# A nanobody against a SPASM domain protein

A histidine on a target helix sits among four nanobody side chains, its ring able both to hydrogen-bond and to pack. It belongs to a 4Fe4S-binding SPASM domain-containing protein from Agathobacter ruminis. All structures and effects described here are computed, and none has been confirmed by experiment.

Target sequence: MKKGPIYCTRTEYLNHWVLLPDGSVTLCCMDFGLKHVMGNLIDHTYDEIIHMQPYQDLISGMNAQMSDILCRKCTSSRVR

Starting nanobody: QVQLVESGGGSVQAGGSLRLSCAASGVTSNIISLGWFRQAPGKQREFVAAIDLNNGNTYYADSVKGRFTITRDNAKNTMYLQMDSLKPEDTAVYYCNALDRISRHYLEVYWGQGTQVTVSS

Backbone model:
């Protein structure tokens, strides 16, 4: 599990979301356990979702010393 | 580094108005958005309003639409939240924040210290 600030090499905005049948979007294709549900596109637009708590918490977690986010175990993330 | 300082909080009776200010320093042209969140005791922090700095569009939580207005002074690094028709349910600590693109792959979220808003019935 990576420690310290990390970044994803696959996306600049952490927005390669996966759309679920109920309209929910998850962080990315590696989020099989639905750990990071960002929002629901039936209820809110993309632009609304990036201002909401789940997305903002993910960004804060990427920059922390340690956090419980999927990206710290992902082979596509790197320590900064 | 971006630093954010909120002001304008206070106590008001239901139906009243308050105007919050968020002064930003250390701001670069890479800031994507400025926003307001709030947290009542024992509750999760929730989104209130935001303004996208690239297109100027504003966004509001359903609970505040029609009552709150977010604005920005382009000549100053200051954002405002005009809160009208306040309800006791709006009682919370209000935080401004900024979503910043530091570089190609690095995003950062900055938070202010918060300002208390108390609405009495």
């Amino acid at each position: 599990m990576k420690k310290g600030p990390i970044y994803c090499t696959r996306t600049e905005y952490l927005n390669h979301w996966v759309l679920l049948p109920d309209g929910s979007v998850t962080l990315c294709c590696m989020d099989f356990g639905l750990k990071h549900v960002m929002g629901n596109l039936i209820d809110h637009t993309y632009d609304e979702i990036i201002h909401m708590q789940p997305y903002q918490d993910l960004i804060s977690g990427m920059n922390a010393q340690m956090s419980d986010i999927l990206c710290r175990k992902c082979t596509s993330s790197r320590v900064r | 580094q971006v630093q954010l300082v909120e002001s304008g909080g206070g106590s008001v009776q239901a139906g009243g108005s308050l105007r919050l200010s968020c002064a930003a320093s250390g701001v670069t042209s890479n800031i994507i958005s400025l926003g307001w969140f709030r947290q009542a005791p024992g509750k999760q922090r929730e989104f209130v309003a935001a303004i996208d700095l690239n297109n100027g569009n504003t966004y509001y939580a359903d609970s505040v639409k029609g009552r709150f207005t977010i604005t920005r002074d382009n000549a100053k690094n200051t954002m405002y939240l005009q809160m009208d028709s306040l309800k006791p349910e709006d009682t919370a600590v209000y935080y401004c924040n900024a979503l910043d693109r530091i570089s190609r792959h690095y995003l950062e979220v900055y938070w202010g210290q918060g300002t208390q808003v108390t609405v009495s019935s």

Numbering is sequential along each chain rather than by an antibody scheme. The histidine is the target's His51, met by the binder's Ser33, Phe47, Ala50 and Tyr59. Every step mutates the binder and is compared with the working design, the best so far, which is initially the starting nanobody.

## The target's helices

In step 1, the sequence containing Y59R and N97D is predicted to bind more loosely. The binder's Tyr59, in CDR2, packs against the target's Asp47, Glu48 and His51, while Asn97, in CDR3, hydrogen-bonds to the target's Gln56. Arginine might seem suited to the acidic pair, but the variant has no reliable pose and is dropped.

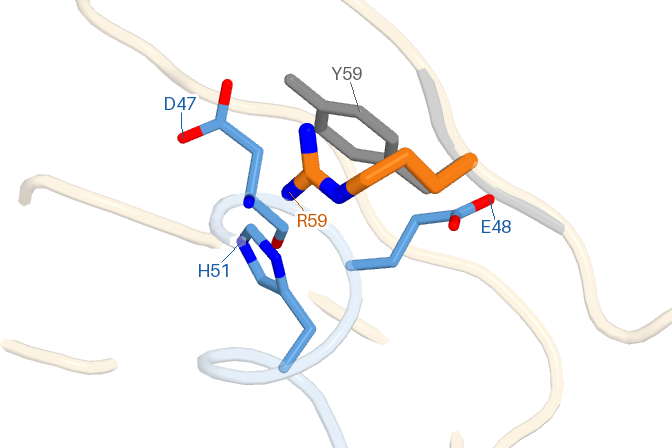
Y59R overlaid on the earlier pose near target Asp47, Glu48 and His51, with the old side chain gray, the new orange and the target blue. Only one of the repeated predictions is pictured each time, with dashes for its possible hydrogen bonds; the discussion ignores those that don't recur across predictions.

Step 2 alters CDR3 by E108L and V109P, and the predicted grip loosens. Glu108 hydrogen-bonds to the target's Asn63, and Val109 rests on its Gln56 and Ile59. Leucine's side chain cannot hydrogen-bond and proline restricts the backbone, so either could matter. The variant's placement is uncertain, and it is set aside.

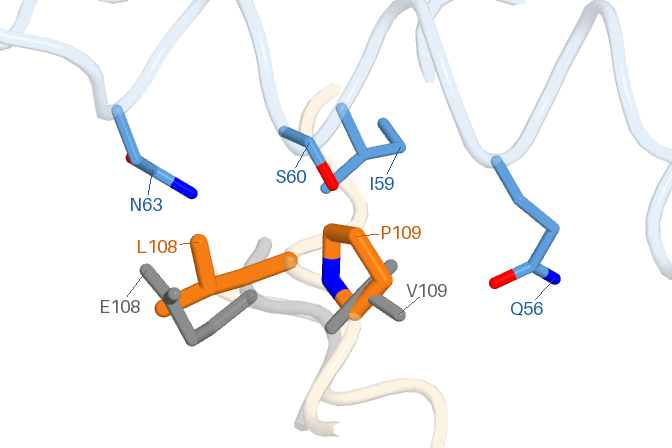
E108L and V109P overlaid on the earlier pose near target Gln56, Ile59, Ser60 and Asn63.

Step 3 introduces I32T and Y59S, and modelled affinity worsens. Ile32, in CDR1, only grazes the target's Tyr13, whereas serine at 59 removes a ring that packs along the helix. Lost packing is a plausible cause, though no dependable pose shows it. The starting design stays.

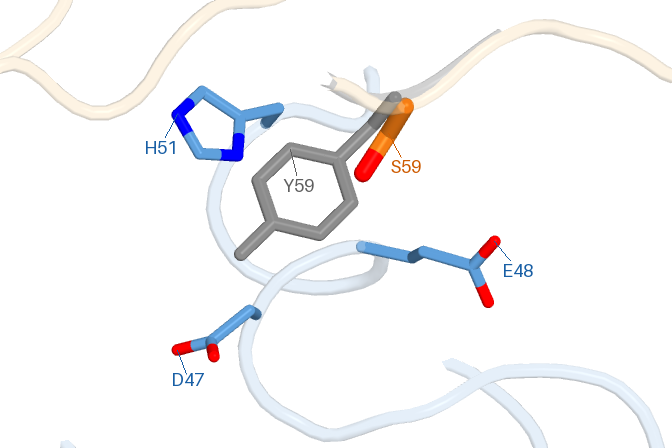
Y59S overlaid on the earlier pose near target Asp47, Glu48 and His51.

## CDR1 and the middle of CDR3

The I31T, I102E variant of step 4 is predicted to bind more tightly. Both mutations replace a greasy side chain with a polar one, in CDR1 and CDR3 respectively. Neither position holds a steady target contact before or after, so contacts do not explain the gain. This becomes the working design.

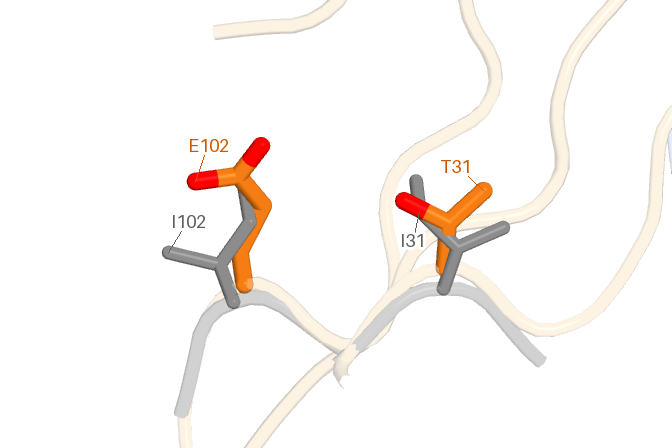
I31T and I102E, with no target residue close enough to draw.

In step 5, Y59R with R104P would make binding weaker, on this prediction. The tyrosine is again replaced, and proline stiffens CDR3 where Arg104 now only brushes the target's Glu12 and Tyr13. No trustworthy pose emerges, and neither mutation is kept.

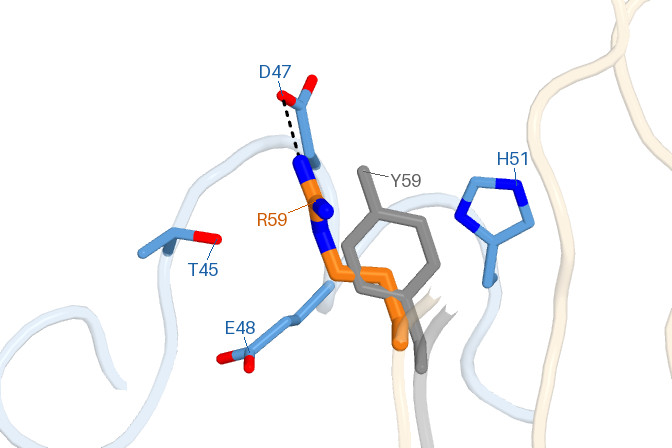
Y59R near target Thr45, Asp47, Glu48 and His51.

The sequence containing S33K and Y106F, step 6, is expected to bind more loosely. Ser33 hydrogen-bonds to the target's His51, and Tyr106 packs against its Tyr7 and Arg80. A long, charged lysine may fit poorly, or the missing tyrosine hydroxyl may matter. The pose is unresolved and the pair is discarded.

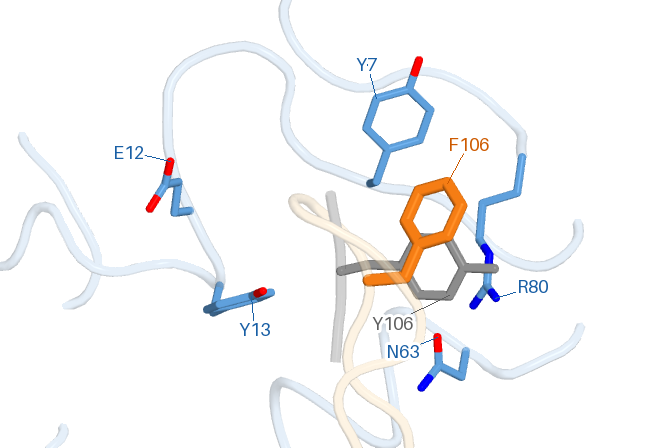
Y106F near target Tyr7, Glu12, Tyr13, Asn63 and Arg80.

## The target's Ile59 and the neighboring helix

Step 7 alters the binder by L34E and V109P, greatly loosening its predicted grip. Leu34 has no steady target contact, but this position usually faces the nanobody's core, where a charge could disturb folding. Proline again replaces the valine lying on the target's Ile59. The variant cannot be placed reliably and is dropped.

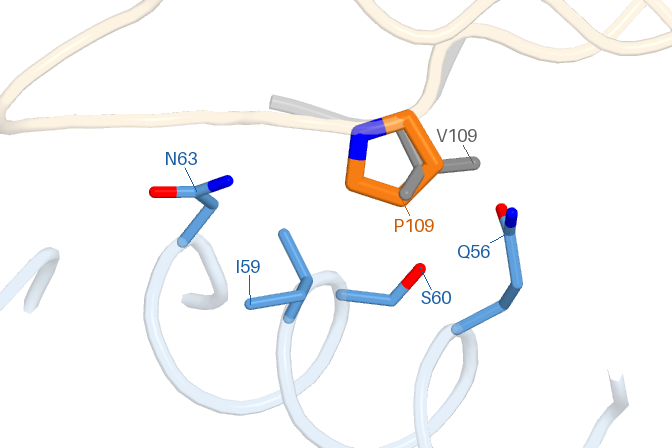
V109P overlaid on the earlier pose near target Gln56, Ile59, Ser60 and Asn63.

Step 8 brings Y59F and L107I, and computed affinity worsens sharply. Leu107 packs among the target's Tyr13, Tyr55 and Ile59, with a backbone hydrogen bond to Asn63. Both mutations are conservative, removing a hydroxyl and moving a branch, which suggests that fine detail matters at one or both positions. With no firm pose, the cause stays open. Neither is retained.

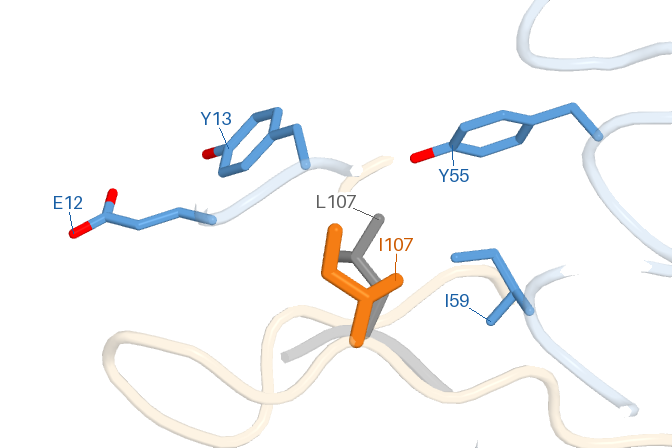
L107I near target Glu12, Tyr13, Tyr55 and Ile59.

The Y59W, N97D variant of step 9 is predicted to bind far less tightly. Tryptophan enlarges the ring beside the target's His51, and aspartate removes the amide that bonds to its Gln56. Crowding or lost hydrogen donation could be responsible, but the geometry is uncertain. The working design stands.

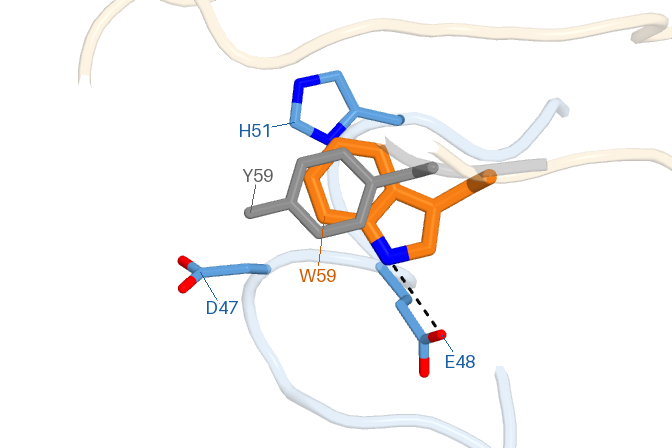
Y59W near target Asp47, Glu48 and His51.

In step 10, L99S and L107D would weaken predicted binding. Leu99 lightly touches the target's Ile50 and Gln56, while aspartate at 107 offers a charge to the largely nonpolar patch that leucine covers. That mismatch is only an inference, since no convincing pose is found. The pair is dropped.

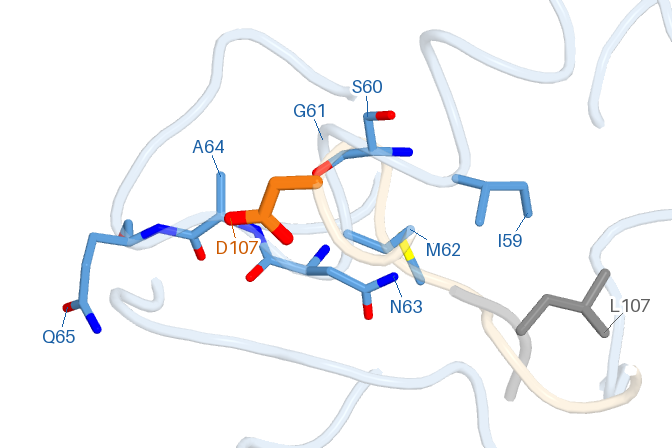
L107D overlaid on the earlier pose near target residues Ile59 through Gln65.

## The target's His51, Gln56 and Asn63

The sequence containing S33H and E108H, step 11, is predicted to bind much more tightly. Where Ser33 meets only the target's His51, His33 hydrogen-bonds to and packs against both His51 and Gln56, plausibly because its polar ring reaches farther. His108 gives up glutamate's contacts with the target's Asn63 and hydrogen-bonds to its Arg80.

Elsewhere, the binder's Asp52 gains a hydrogen bond and packing with the target's His51, Leu99 settles against Gln56, and Tyr59 loses contact with Asp47. Neither histidine can be credited alone, and both enter the working design.

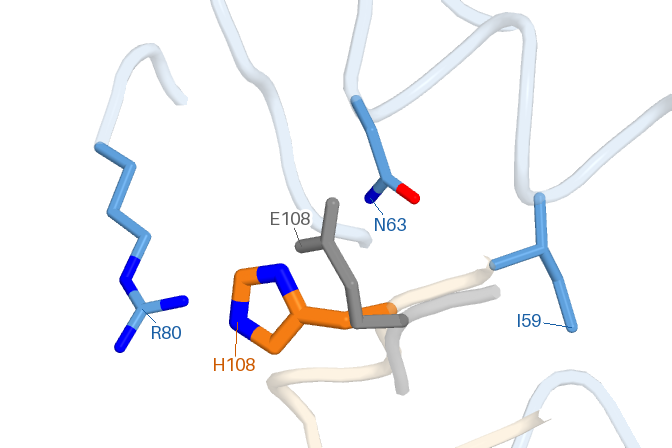
E108H near target Ile59, Asn63 and Arg80.

Step 12 alters the binder by H33F and L107R, and the modelled grip loosens greatly. Phenylalanine keeps a ring at 33 but cannot make histidine's hydrogen bonds. Arginine brings charge where Leu107 now packs on the target's Tyr13, Leu14 and Ile59. Either could be costly, and no reliable pose separates them. Both are discarded.

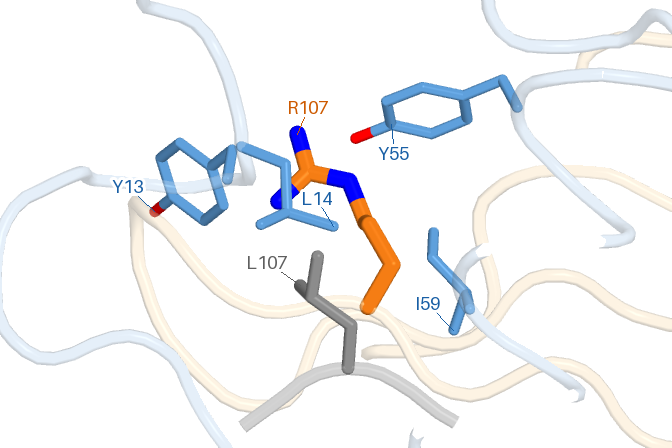
L107R overlaid on the earlier pose near target Tyr13, Leu14, Tyr55 and Ile59.

## The target's Glu12 loop and the interface margins

Step 13 introduces Y59V and H105Q, and predicted affinity worsens markedly. Val59 still packs on the target's Glu48 and His51. His105, however, hydrogen-bonds to the backbone of the target's Cys8 and Thr11 and packs on Thr9, whereas Gln105 merely skims Tyr7 and Glu12.

The binder's Arg104 also loses its backbone bond and packing with the target's Tyr13, and Leu99 leaves Gln56, although Arg101 gains a hydrogen bond to Tyr13. This suggests that His105 anchors CDR3, though valine may share the cost. The variant is dropped.

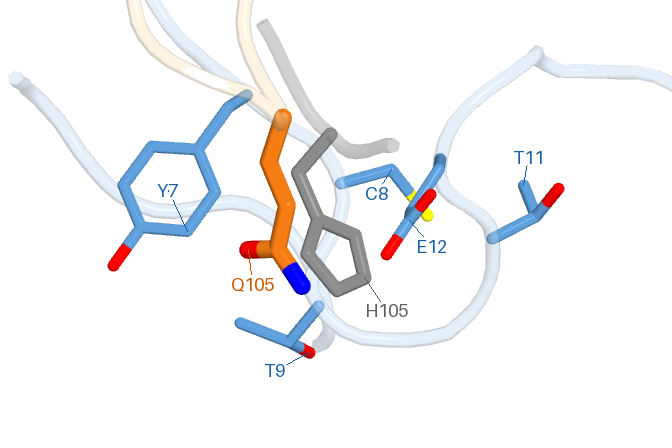
H105Q near target Tyr7, Cys8, Thr9, Thr11 and Glu12.

The T31V, I51L variant of step 14 is expected to bind about as tightly as the working design. Position 31 still lacks steady contact, and the binder's residue 51, in CDR2, only grazes the target's His51 either way. His108 trades its bond to the target's Arg80 for packing on Asn63, so that bond may be dispensable. The working design is unchanged.

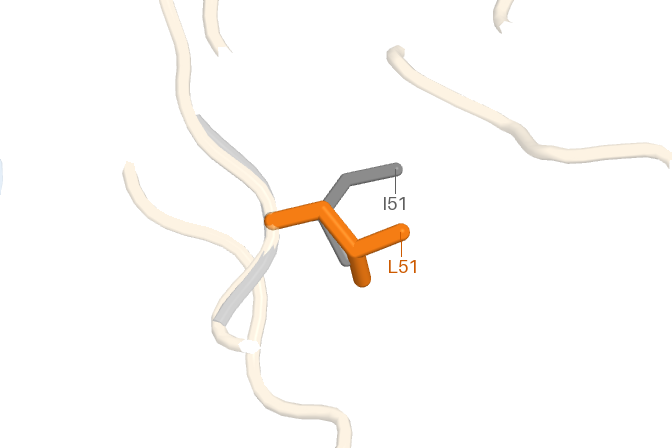
I51L, with no target residue close enough to draw.

In step 15, I51E and R104Y would make predicted binding much weaker. Glu51 remains marginal to the interface, though its charge could unsettle the nanobody. Arg104 forms a salt bridge with the target's Glu12 and a backbone hydrogen bond with Tyr13, and packs on both. Tyr104 keeps only the packing on Glu12, so lost charge pairing probably contributes. Neither mutation is kept.

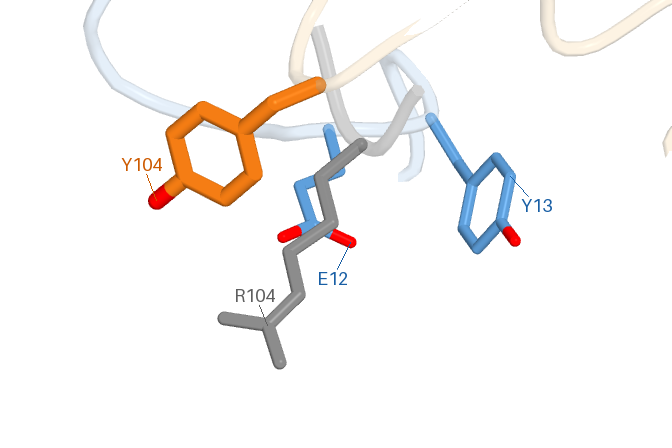
R104Y near target Glu12 and Tyr13.

The sequence containing I32F and H108D, step 16, is predicted to bind far more loosely. Phenylalanine adds bulk where Ile32 just reaches the target's Ile50 and His51. Aspartate might be expected to pair with the target's Arg80, His108's partner, but no dependable pose supports this. The variant is set aside.

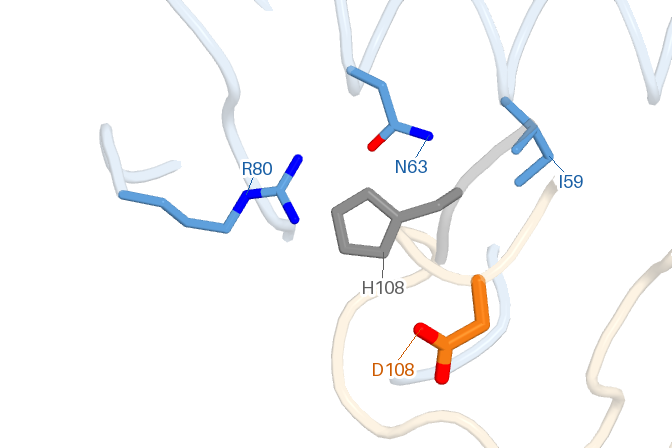
H108D near target Ile59, Asn63 and Arg80.

## What the target wants from a binder

The best design comes from step 11 and carries I31T, S33H, I102E and E108H. Its predicted binding is much stronger than the start's, with moderate confidence in the interface. In this model, the binder's Glu102 also forms a salt bridge with the target's Arg80.

Final nanobody: QVQLVESGGGSVQAGGSLRLSCAASGVTSNTIHLGWFRQAPGKQREFVAAIDLNNGNTYYADSVKGRFTITRDNAKNTMYLQMDSLKPEDTAVYYCNALDRESRHYLHVYWGQGTQVTVSS

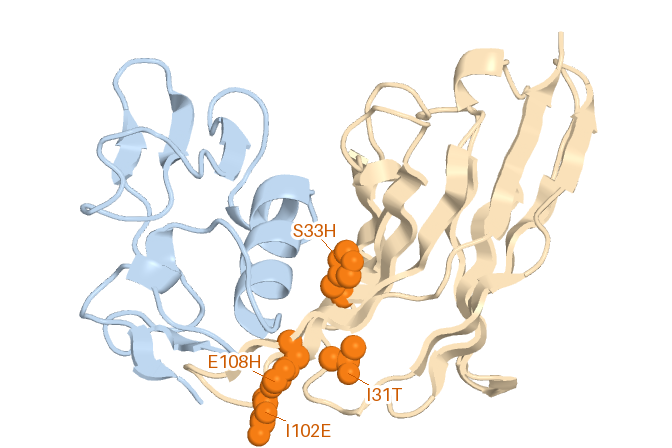
The final complex, with the target pale blue, the binder pale orange and the side chains that differ from the start as orange spheres.

The predictions favor polar partners for the target's His51 and Gln56: the binder's His33, Asp52 and Asn97, flanked by aromatic Phe37, Phe47 and Tyr59. Along the target's loop, they favor His105 bonding to the backbone and a positive Arg104 opposite Glu12. Nonpolar Leu99, Leu107 and Val109 cover the target's Ile59, while Glu102, Tyr106 and His108 surround its Arg80.

They disfavor replacing the binder's Tyr59 or Leu107, even conservatively, placing proline at 104 or 109, and putting acidic residues at 34, 51 or 97. Because every mutation comes paired with another, these are warnings about combinations, and each position's own share remains an inference.